# Recognition of a Winged Helix-Turn-Helix Protein by a Nanobody

## The covered surface

The surface covered by the binder is mostly helical. Acidic side chains lie close to small and greasy ones, and nearby loops add polar groups and an aromatic ring. It belongs to a winged helix-turn-helix domain-containing protein from *Aurantimonas coralicida*, a member of a fold family best known for binding DNA. The binder is a nanobody, a single antibody domain that makes contact through three loops (CDR1, CDR2 and CDR3) and parts of its framework. Every structure and every binding effect described here is computed; none has been measured at the bench.

Target sequence: MIGREDLWAEIILNLYVGRDSAISIARLIERIRAHGSSDYSRLGLSTVRAHIIGLQKAGFGILTSPRVGVWMAADDDERLDVIEELRGQVHALERRMAAINQGKCALRTCRAELPEKVLRRRGLYCSPGHRYQAAIGRGKS

Starting nanobody: EVQLVESGGGLVQTGDSLRLSCAASGSTSGIYVMAWFRQAPGKQRELVARVFRSGDIYYADFAKVRFTISRDTAKQTVYLQMSSLRPEDTAVYYCAVITRNRLYWGQGTQVTVSS

Folding the sequences together gives this model.
Amino acid sequence: MIGREDLWAEIILNLYVGRDSAISIARLIERIRAHGSSDYSRLGLSTVRAHIIGLQKAGFGILTSPRVGVWMAADDDERLDVIEELRGQVHALERRMAAINQGKCALRTCRAELPEKVLRRRGLYCSPGHRYQAAIGRGKS
Amino acid sequence: EVQLVESGGGLVQTGDSLRLSCAASGSTSGIYVMAWFRQAPGKQRELVARVFRSGDIYYADFAKVRFTISRDTAKQTVYLQMSSLRPEDTAVYYCAVITRNRLYWGQGTQVTVSS
């Protein structure tokens, strides 16, 4: 029987400290299976990824990077480096969304041409009110 | 918060035994894993053994025969009994505990095994 706390412990205990000691999620699964009972035989990549996100949200210092893998943070410099990487990914996604939107309000019921001030900051909505409406429309269906 | 105090390290000879202790204090009711790690110079810190609140125990392959982990739940203390020590067991040994939201490390205790 596998509880969430036991799996979280196995993830934590099978990671190494420091970015240079990062491993892939596949390798992490192999190490967990060597530690645990046969109940981990069905442990998959997506499940472990979801648990790593849960561990991060719970305050554990687990870091990930697509080209590097997963590891326990050695220090705050590693934490800040990952935060900078994530911030860059957010900016890249914002640029892509702005390009796809071709200068129009991203609210389905609006689509008006965006003011130059909004375009200059790569915004997607003509007003904060329209951004809010888009967000709650998706949550309320 | 949890504070960890390790003891029992030292200089010994090949074949000797040592018992390491780690006492946890502070907000200890949330501890569900207690573990020992070791780190030799220039090497990765590696798991030696761990014990779950349920009593479930795991040992690394190098430790399975020669080391025994145990815990005293009343004292919130975890022990590592090491026997038939070899020079390759020379390392700093770290106690670790896991709560719901944090991994805590002790400051480490040196074990040196001379030939």

Residues are numbered sequentially along each chain, so the nanobody numbers do not follow a standard antibody scheme.

In the starting model, the binder's CDR2 supplies Arg50, which forms a salt bridge with the target's Glu10 and packs on its Leu13. Phe52 covers the target's Asp6, Ala9 and Glu10, while Tyr58 packs on His35 and hydrogen-bonds to it. From CDR1, Tyr32 packs on Glu5 and hydrogen-bonds to its backbone. From CDR3, Ile98 fills a nonpolar area made by Ala9, Ile12, Leu13 and Phe60, and Leu103 adds contact with Ile12. Framework residues Phe37, Gln44 and Leu47 complete the edge. This design is the first baseline.

## CDR2 over the acidic helix

The binding call for Phe52Pro + Tyr58Asn + Asn101Arg against the target is a predicted loss. In the baseline, the binder's Phe52 lies over the target's Asp6, Ala9 and Glu10, Tyr58 engages His35, and Asn101 in CDR3 only grazes the stretch from Ala58 to Phe60. The mutant has no reliable modelled placement, so its new contacts remain unknown. A likely reason is that two aromatic side chains disappear from CDR2 at once, though the three swaps cannot be separated. The baseline is unchanged.

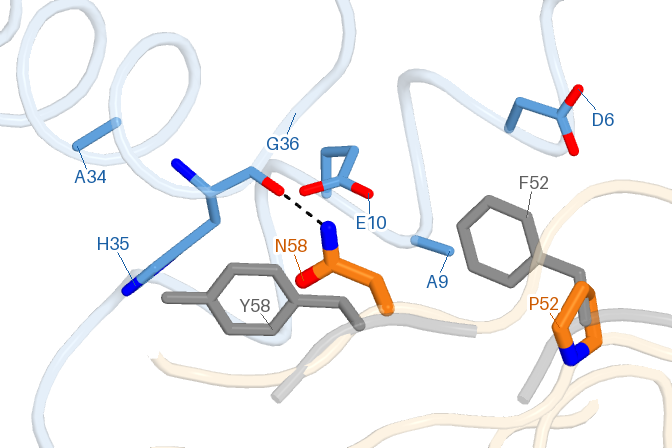
Close-up of Tyr58Asn and Phe52Pro near the target's Asp6, Ala9, Glu10 and His35, with the old side chains in gray, the new ones in orange and the target's residues in blue. Each close-up shows one of several predicted models, with close polar atoms joined by dashes; the discussion ignores those that don't recur across predictions.

Arg50Lys + Phe52Ile appears to impair binding to the target severely, according to the prediction. Arg50 holds the salt bridge to the target's Glu10 and packs on Leu13, next to the contacts of Phe52. Lysine keeps the positive charge and isoleucine stays nonpolar, yet the model cannot place the pair with confidence. The loss may reflect the missing aromatic ring at position 52, but a contribution from lysine is equally possible. The baseline stays as it is.

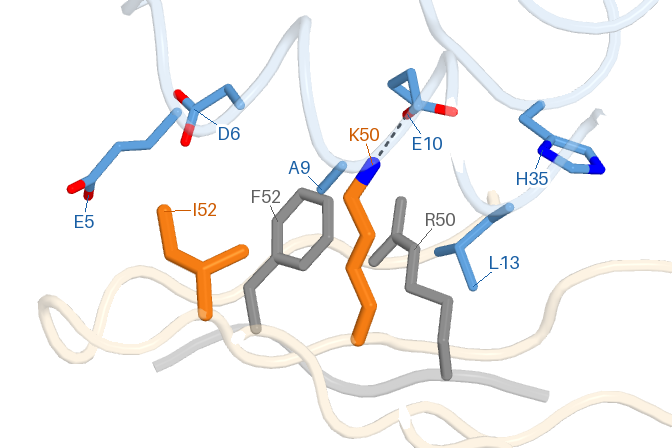
Close-up of Arg50Lys and Phe52Ile near the target's Asp6, Ala9, Glu10 and Leu13.

Introducing Phe52Leu + Tyr58Asp + Ile98Gly into the binder greatly decreases its predicted affinity for the target. The swaps affect two CDR2 aromatics and Ile98, the CDR3 residue that packs on the target's Ala9, Ile12, Leu13 and Phe60. No dependable arrangement emerges for the replacements. Glycine has no side chain to fill that nonpolar area, which probably contributes to the loss, alongside whatever the two CDR2 swaps cost. The mutant is set aside.

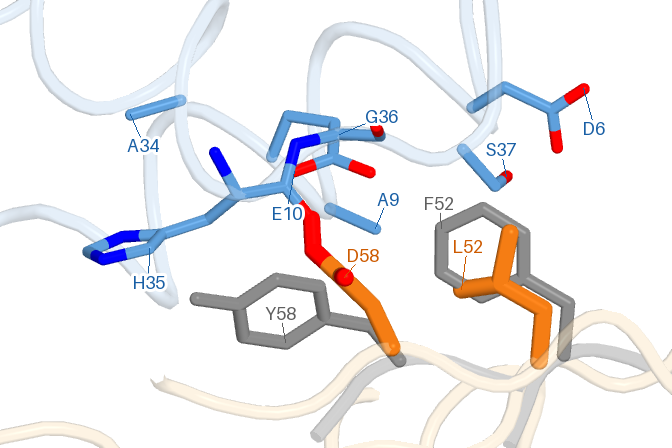
Close-up of Phe52Leu and Tyr58Asp near the target's Asp6, Ala9, Glu10 and His35.

Consider next Arg50Glu + Asn101His + Arg102Trp, a mutant expected to hurt binding to the target badly. Arg50 pairs with the target's Glu10 in the baseline, whereas the CDR3 residues Asn101 and Arg102 make only slight contact around Phe60. The new pose is too uncertain to interpret in detail. Glutamate at position 50 would bring a negative charge towards an acidic partner, a plausible source of the loss, although the CDR3 swaps may add to it. The baseline carries on without them.

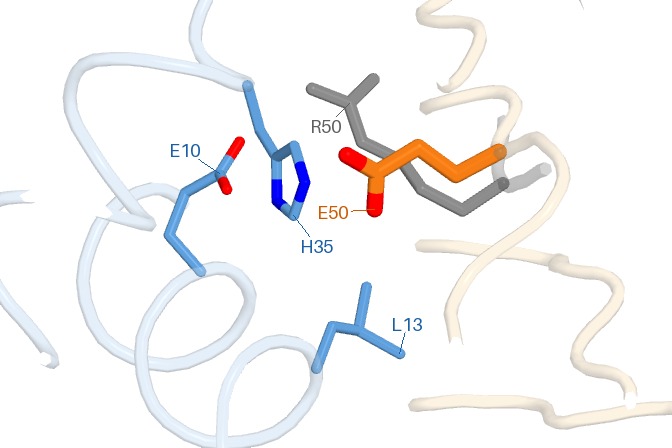
Close-up of Arg50Glu near the target's Glu10, Leu13 and His35.

Arg50Ile + Phe52Ser + Thr99Ser probably impairs binding, and the predicted drop is large. Isoleucine cannot form the salt bridge that Arg50 makes with the target's Glu10, and serine is far smaller than the Phe52 ring over Asp6, Ala9 and Glu10. Thr99, in CDR3, makes only marginal contact with Phe60. The modelled mutant gives no trustworthy replacement contacts, but losing both charge and aromatic bulk in CDR2 is a reasonable explanation. None of the three swaps is kept.

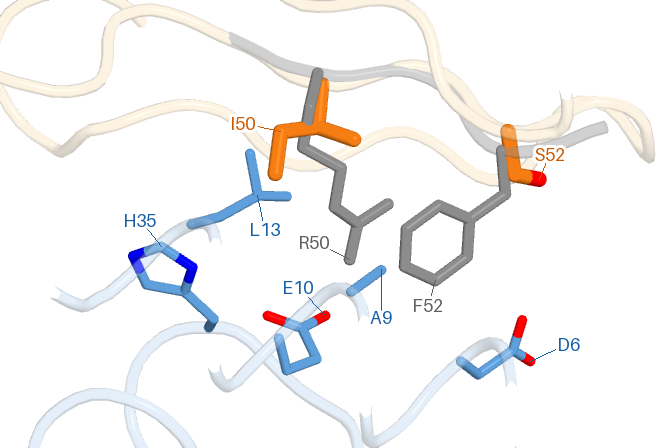
Close-up of Arg50Ile and Phe52Ser, with the mutant laid onto the earlier design's pose, near the target's Asp6, Ala9, Glu10 and Leu13.

## The CDR3 tip near Phe60

When Asn101Glu + Arg102Trp is introduced, the modelled complex with the target is weaker. Both residues sit at the tip of CDR3, where Asn101 grazes the target's Ala58, Gly59 and Phe60, and Arg102 brushes Phe60. Their slight baseline contacts do not explain the loss, and the mutant's own placement is unclear. One possibility is that the bulky tryptophan fits poorly here, but glutamate changes the local charge at the same time. The baseline remains the starting design.

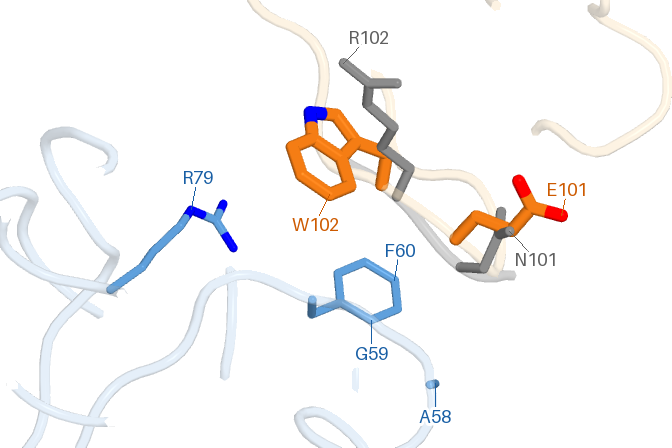
Close-up of Asn101Glu and Arg102Trp near the target's Ala58, Gly59, Phe60 and Arg79.

## CDR1 beside Glu5

The binding call for Tyr32Phe + Thr99Ser against the target is a predicted gain. Tyr32 gives up its hydrogen bond to the backbone of the target's Glu5; in its place, Phe32 packs on Glu5, Ala9 and Phe60. Ser99 makes no steady contact. Elsewhere in the binder, Arg53 gains a salt bridge with Glu5 and Ser54 a hydrogen bond to Asp6, while Gln44 and Leu47 lose some packing. The less polar ring may suit the nonpolar part of this surface better, but the two swaps arrive together. Both are carried forward in the new baseline.

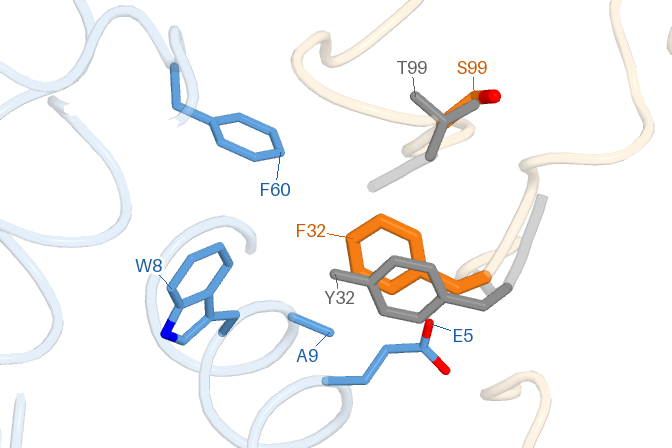
Close-up of Tyr32Phe and Thr99Ser near the target's Glu5, Trp8, Ala9 and Phe60.

Gly30Ser + Phe32Tyr + Ile57Thr appears to impair binding to the target, again as a prediction. Phe32 returns to tyrosine, while Gly30 in CDR1 and Ile57 in CDR2 have no steady target contact to lose. The model does not settle on a clear set of new contacts. The restored hydroxyl makes position 32 more polar beside Ala9 and Phe60, which may account for part of the loss; the other two swaps cannot be excluded. Phe32 stays in the baseline.

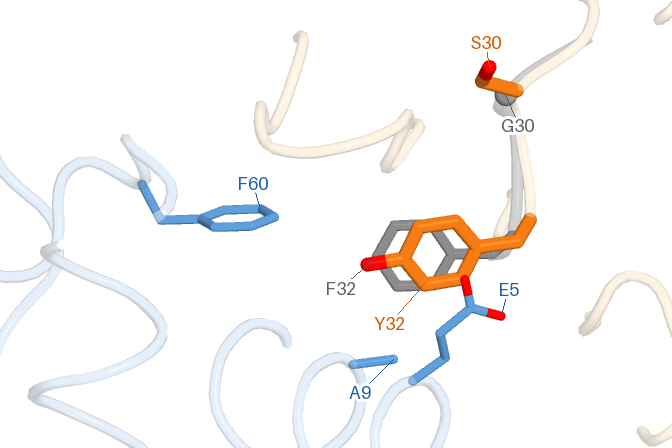
Close-up of Phe32Tyr and Gly30Ser near the target's Glu5, Ala9 and Phe60.

## Arg50 and the nonpolar floor

Introducing Arg50Leu + Arg102Leu into the binder decreases its predicted affinity for the target. Arg50 leaves behind its salt bridge with the target's Glu10 and its packing on Leu13; Leu50 packs on Ile12 instead. At position 102 a slight touch on Phe60 becomes a slight touch on Gly59. The whole pose also shifts, so the comparison is not purely local. The lost charge pairing is the likeliest reason, and the baseline keeps both arginines.

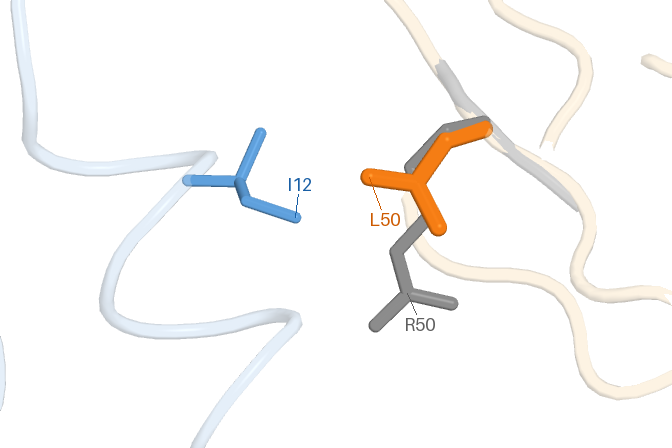
Close-up of Arg50Leu near the target's Ile12, with the old binder laid onto the new pose.

Asp56Gln + Ile98Phe deserves a closer look, since it is predicted to hurt binding to the target strongly. Asp56, in CDR2, lies close to the like-charged Glu10, so glutamine removes a potential repulsion. Ile98 packs on the target's Ile12, Leu13 and Phe60. No firm contacts can be assigned to either new side chain. The larger phenylalanine may be hard to accommodate where isoleucine fits, but the mutant does not show which swap does the damage. The baseline is retained.

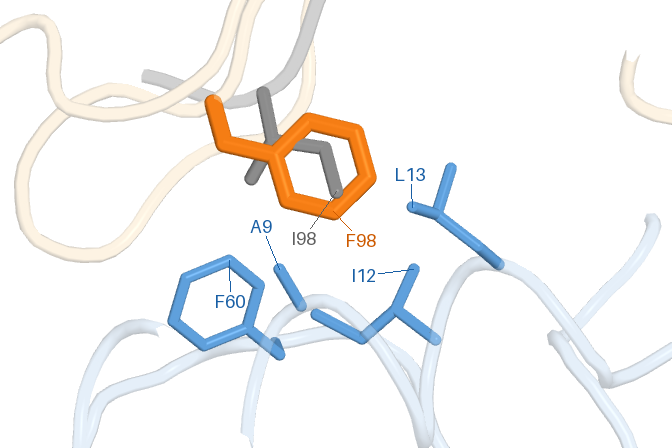
Close-up of Ile98Phe near the target's Ala9, Ile12, Leu13 and Phe60.

Ala35Leu + Ile98Tyr probably impairs binding, with a large predicted loss. Ala35, in CDR1, makes only a light touch on the target's Leu13, while Ile98 again provides the main nonpolar contact with Ile12, Leu13 and Phe60. Where the new side chains end up is uncertain. Both are bigger than the ones they replace, and crowding is a plausible explanation, with the hydroxyl of tyrosine a further possible cost. Neither swap enters the baseline.

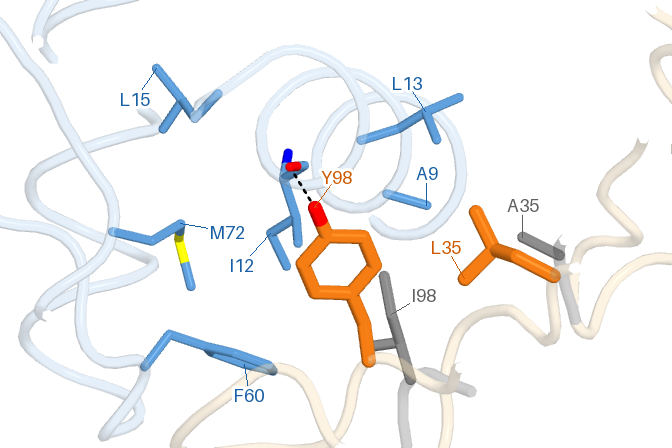
Close-up of Ile98Tyr and Ala35Leu near the target's Ile12, Leu13, Phe60 and Met72.

When Arg50Leu + Arg100Phe is introduced, the modelled complex with the target is weaker. Leu50 once more packs on Ile12 and lacks the salt bridge of Arg50 with the target's Glu10. Arg100, in CDR3, has only a faint contact with Phe60, and Phe100 has no steady one. The pose differs from the baseline here too. The result agrees with a cost for losing the charge at position 50, without isolating it. Arg50 and Arg100 remain.

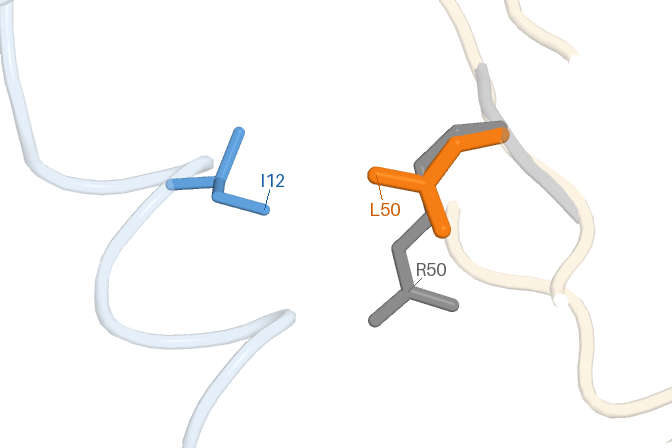
Close-up of Arg50Leu near the target's Ile12, with the old binder laid onto the new pose.

## Around His35

The binding call for Arg50Glu + Tyr58Phe against the target is a large predicted loss. In the current baseline, Arg50 pairs with the target's Glu10, and Tyr58 packs on His35 without a hydrogen bond. The mutant's arrangement cannot be read with confidence. Glutamate replaces an attractive charge with one likely to repel Glu10, whereas phenylalanine at least preserves the aromatic ring, so position 50 is the more plausible source of trouble. Both swaps are dropped.

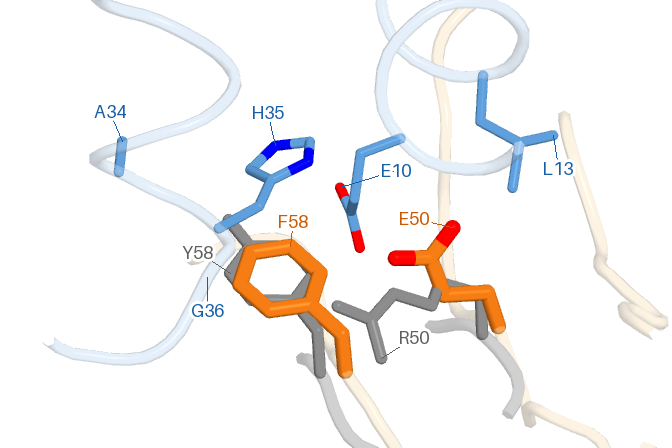
Close-up of Arg50Glu and Tyr58Phe near the target's Glu10, Leu13 and His35.

Val33Ala + Tyr58Phe + Arg102Gly appears to improve binding to the target by a large predicted margin. Phe58 still packs on the target's His35. Ala33, in CDR1, keeps only a light touch on Ala9, where Val33 also packed on Leu13, and Gly102 grazes Phe60 much as Arg102 does. Asn101 also loses its packing on Gly59. These contacts do not explain the size of the gain, and the swaps cannot be ranked. All three join Phe32 and Ser99 in the new baseline.

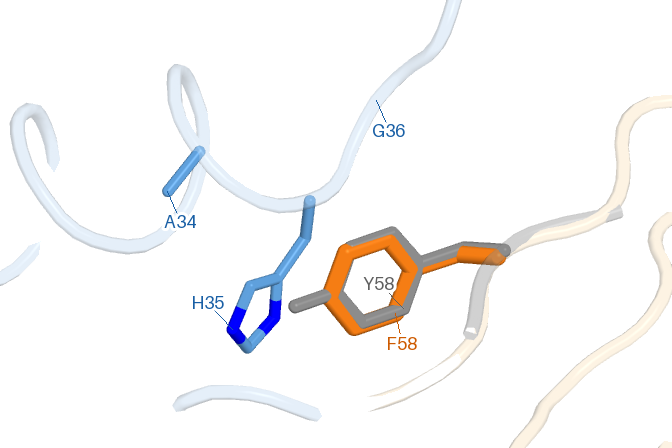
Close-up of Tyr58Phe near the target's Ala34, His35 and Gly36.

## CDR1 and CDR2 side by side

Introducing Phe32Tyr + Phe52Arg + Ser99Thr into the binder greatly decreases its predicted affinity for the target. Phe32 now packs on the target's Glu5, Trp8 and Ala9, and Phe52 still covers Asp6, Ala9 and Glu10. The replacements have no well-defined positions. Arginine offers a charge to the acidic residues but gives up the aromatic ring, which may matter more here; the return of Tyr32 and Thr99 clouds the assignment. The baseline is not altered.

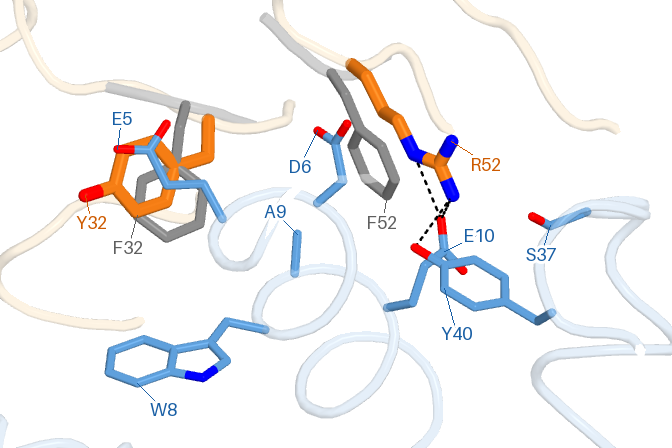
Close-up of Phe52Arg and Phe32Tyr near the target's Glu5, Asp6, Trp8, Ala9 and Glu10.

Phe52Lys + Phe58Ser is an instructive case, and the prediction is that it hurts binding to the target. Lys52 forms a salt bridge with Glu10, hydrogen-bonds to Tyr40 and still packs on Asp6 and Glu10, but contact with Ala9 is gone. Ser58 barely reaches His35, and Ser54 loses its hydrogen bond to Asp6. The new polar contacts apparently do not repay the loss of two aromatic side chains. Phe52 and Phe58 are kept.

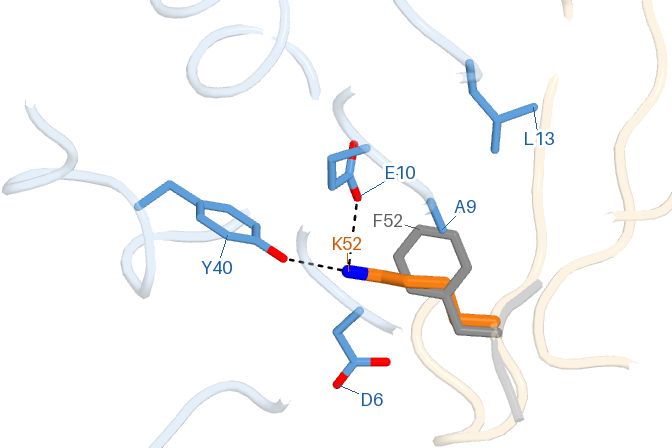
Close-up of Phe52Lys near the target's Asp6, Ala9, Glu10 and Tyr40.

Phe32Lys + Phe58His probably impairs binding, and by a wide predicted margin. Phe32 packs on the target's Glu5, Trp8 and Ala9, and Phe58 on His35. The model offers no dependable view of either replacement. Lysine could in principle attract Glu5, but it is a poor substitute for an aromatic ring beside Trp8 and Ala9, which may explain much of the loss. The effect of histidine at position 58 remains unresolved. The baseline stands.

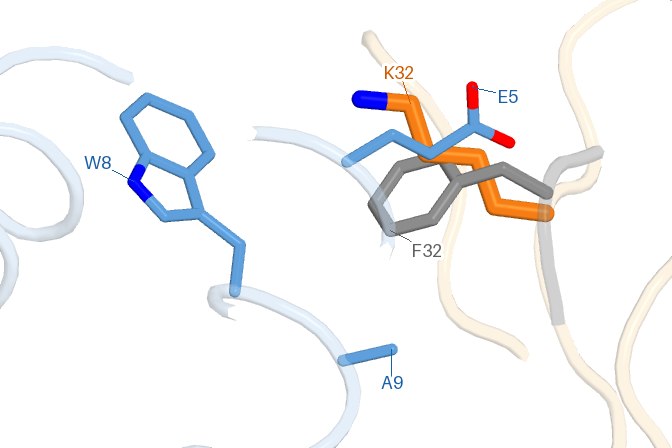
Close-up of Phe32Lys near the target's Glu5, Trp8 and Ala9.

When Phe32Tyr + Asp56Asn + Phe58Asn is introduced, the modelled complex with the target is far weaker. Tyr32 packs only on Glu5, no longer on Trp8 or Ala9. Asn56 exchanges a hydrogen bond to Ser37 for one to Asp6, and Asn58 exchanges packing on His35 for a hydrogen bond to Glu10. Leu47 and Arg50 pick up packing on Leu13 and His35, respectively. The reduced aromatic contact probably outweighs these additions. No swap is carried forward.

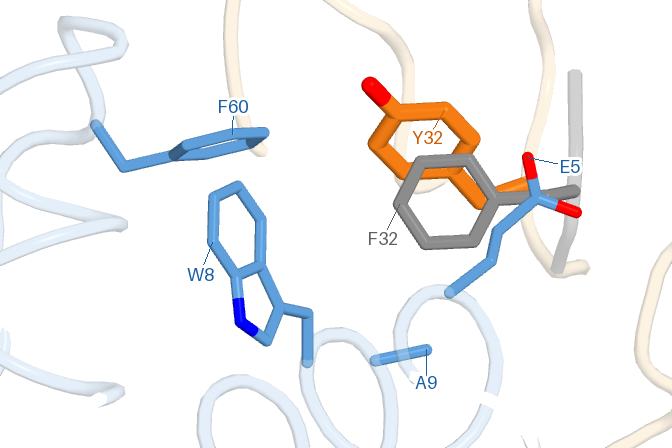
Close-up of Phe32Tyr near the target's Glu5, Trp8, Ala9 and Phe60.

## The final interface

The best design overall is therefore the baseline carrying Tyr32Phe, Val33Ala, Tyr58Phe, Thr99Ser and Arg102Gly. It is predicted to bind far better than the starting nanobody, and its modelled interface is held with moderate confidence.

Final nanobody: EVQLVESGGGLVQTGDSLRLSCAASGSTSGIFAMAWFRQAPGKQRELVARVFRSGDIFYADFAKVRFTISRDTAKQTVYLQMSSLRPEDTAVYYCAVISRNGLYWGQGTQVTVSS

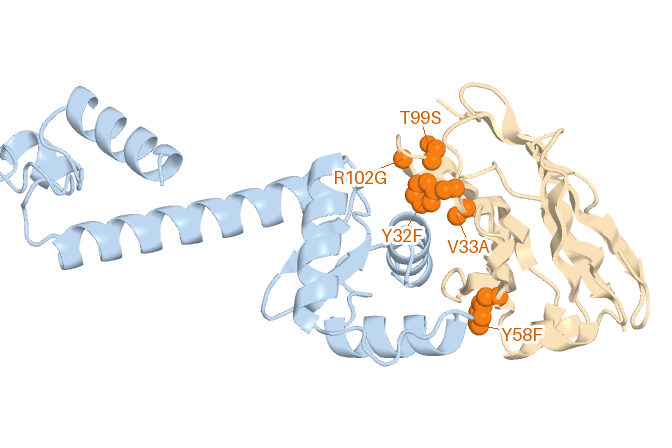
The whole final complex, with the target in pale blue, the binder in pale orange and the side chains that differ from the start as orange spheres.

## What this target wants from a binder

The predictions favor an aromatic centre framed by well-placed charges. At binder position 52, phenylalanine covers the target's Asp6, Ala9 and Glu10, and every mutant that replaces it is predicted to be worse, whether the newcomer is small, aliphatic or positively charged. At position 32, phenylalanine is favored over tyrosine and lysine, probably because it suits the surface of Trp8 and Ala9. At position 58, an aromatic ring against His35 looks preferable to small or polar side chains. Phenylalanine there appears in both a losing and a winning mutant, so its benefit depends on its company.

Arginine is the favored choice at position 50, where it pairs with Glu10; lysine, leucine, isoleucine and glutamate all appear only in weaker mutants. Isoleucine at position 98 suits the nonpolar area around Ile12, Leu13 and Phe60, and neither glycine nor a larger aromatic ring is supported there. Arg53 and Ser54, which reach Glu5 and Asp6, also seem worth keeping, though neither is ever swapped. Asp56 is a caution against judging by charge alone: it lies near acidic residues, yet both mutants that neutralize it are predicted to be much weaker.

The tip of CDR3 gives less certain guidance, since its contacts are slight; glycine at position 102 is compatible with the best design, while tryptophan and leucine appear only in losing mutants. Nearly all these swaps come in combination, so the lessons describe preferences rather than isolated effects. On balance, the predictions favor keeping the aromatic residues and Arg50 in place, and avoiding negative charge opposite Glu10 or extra bulk at position 98.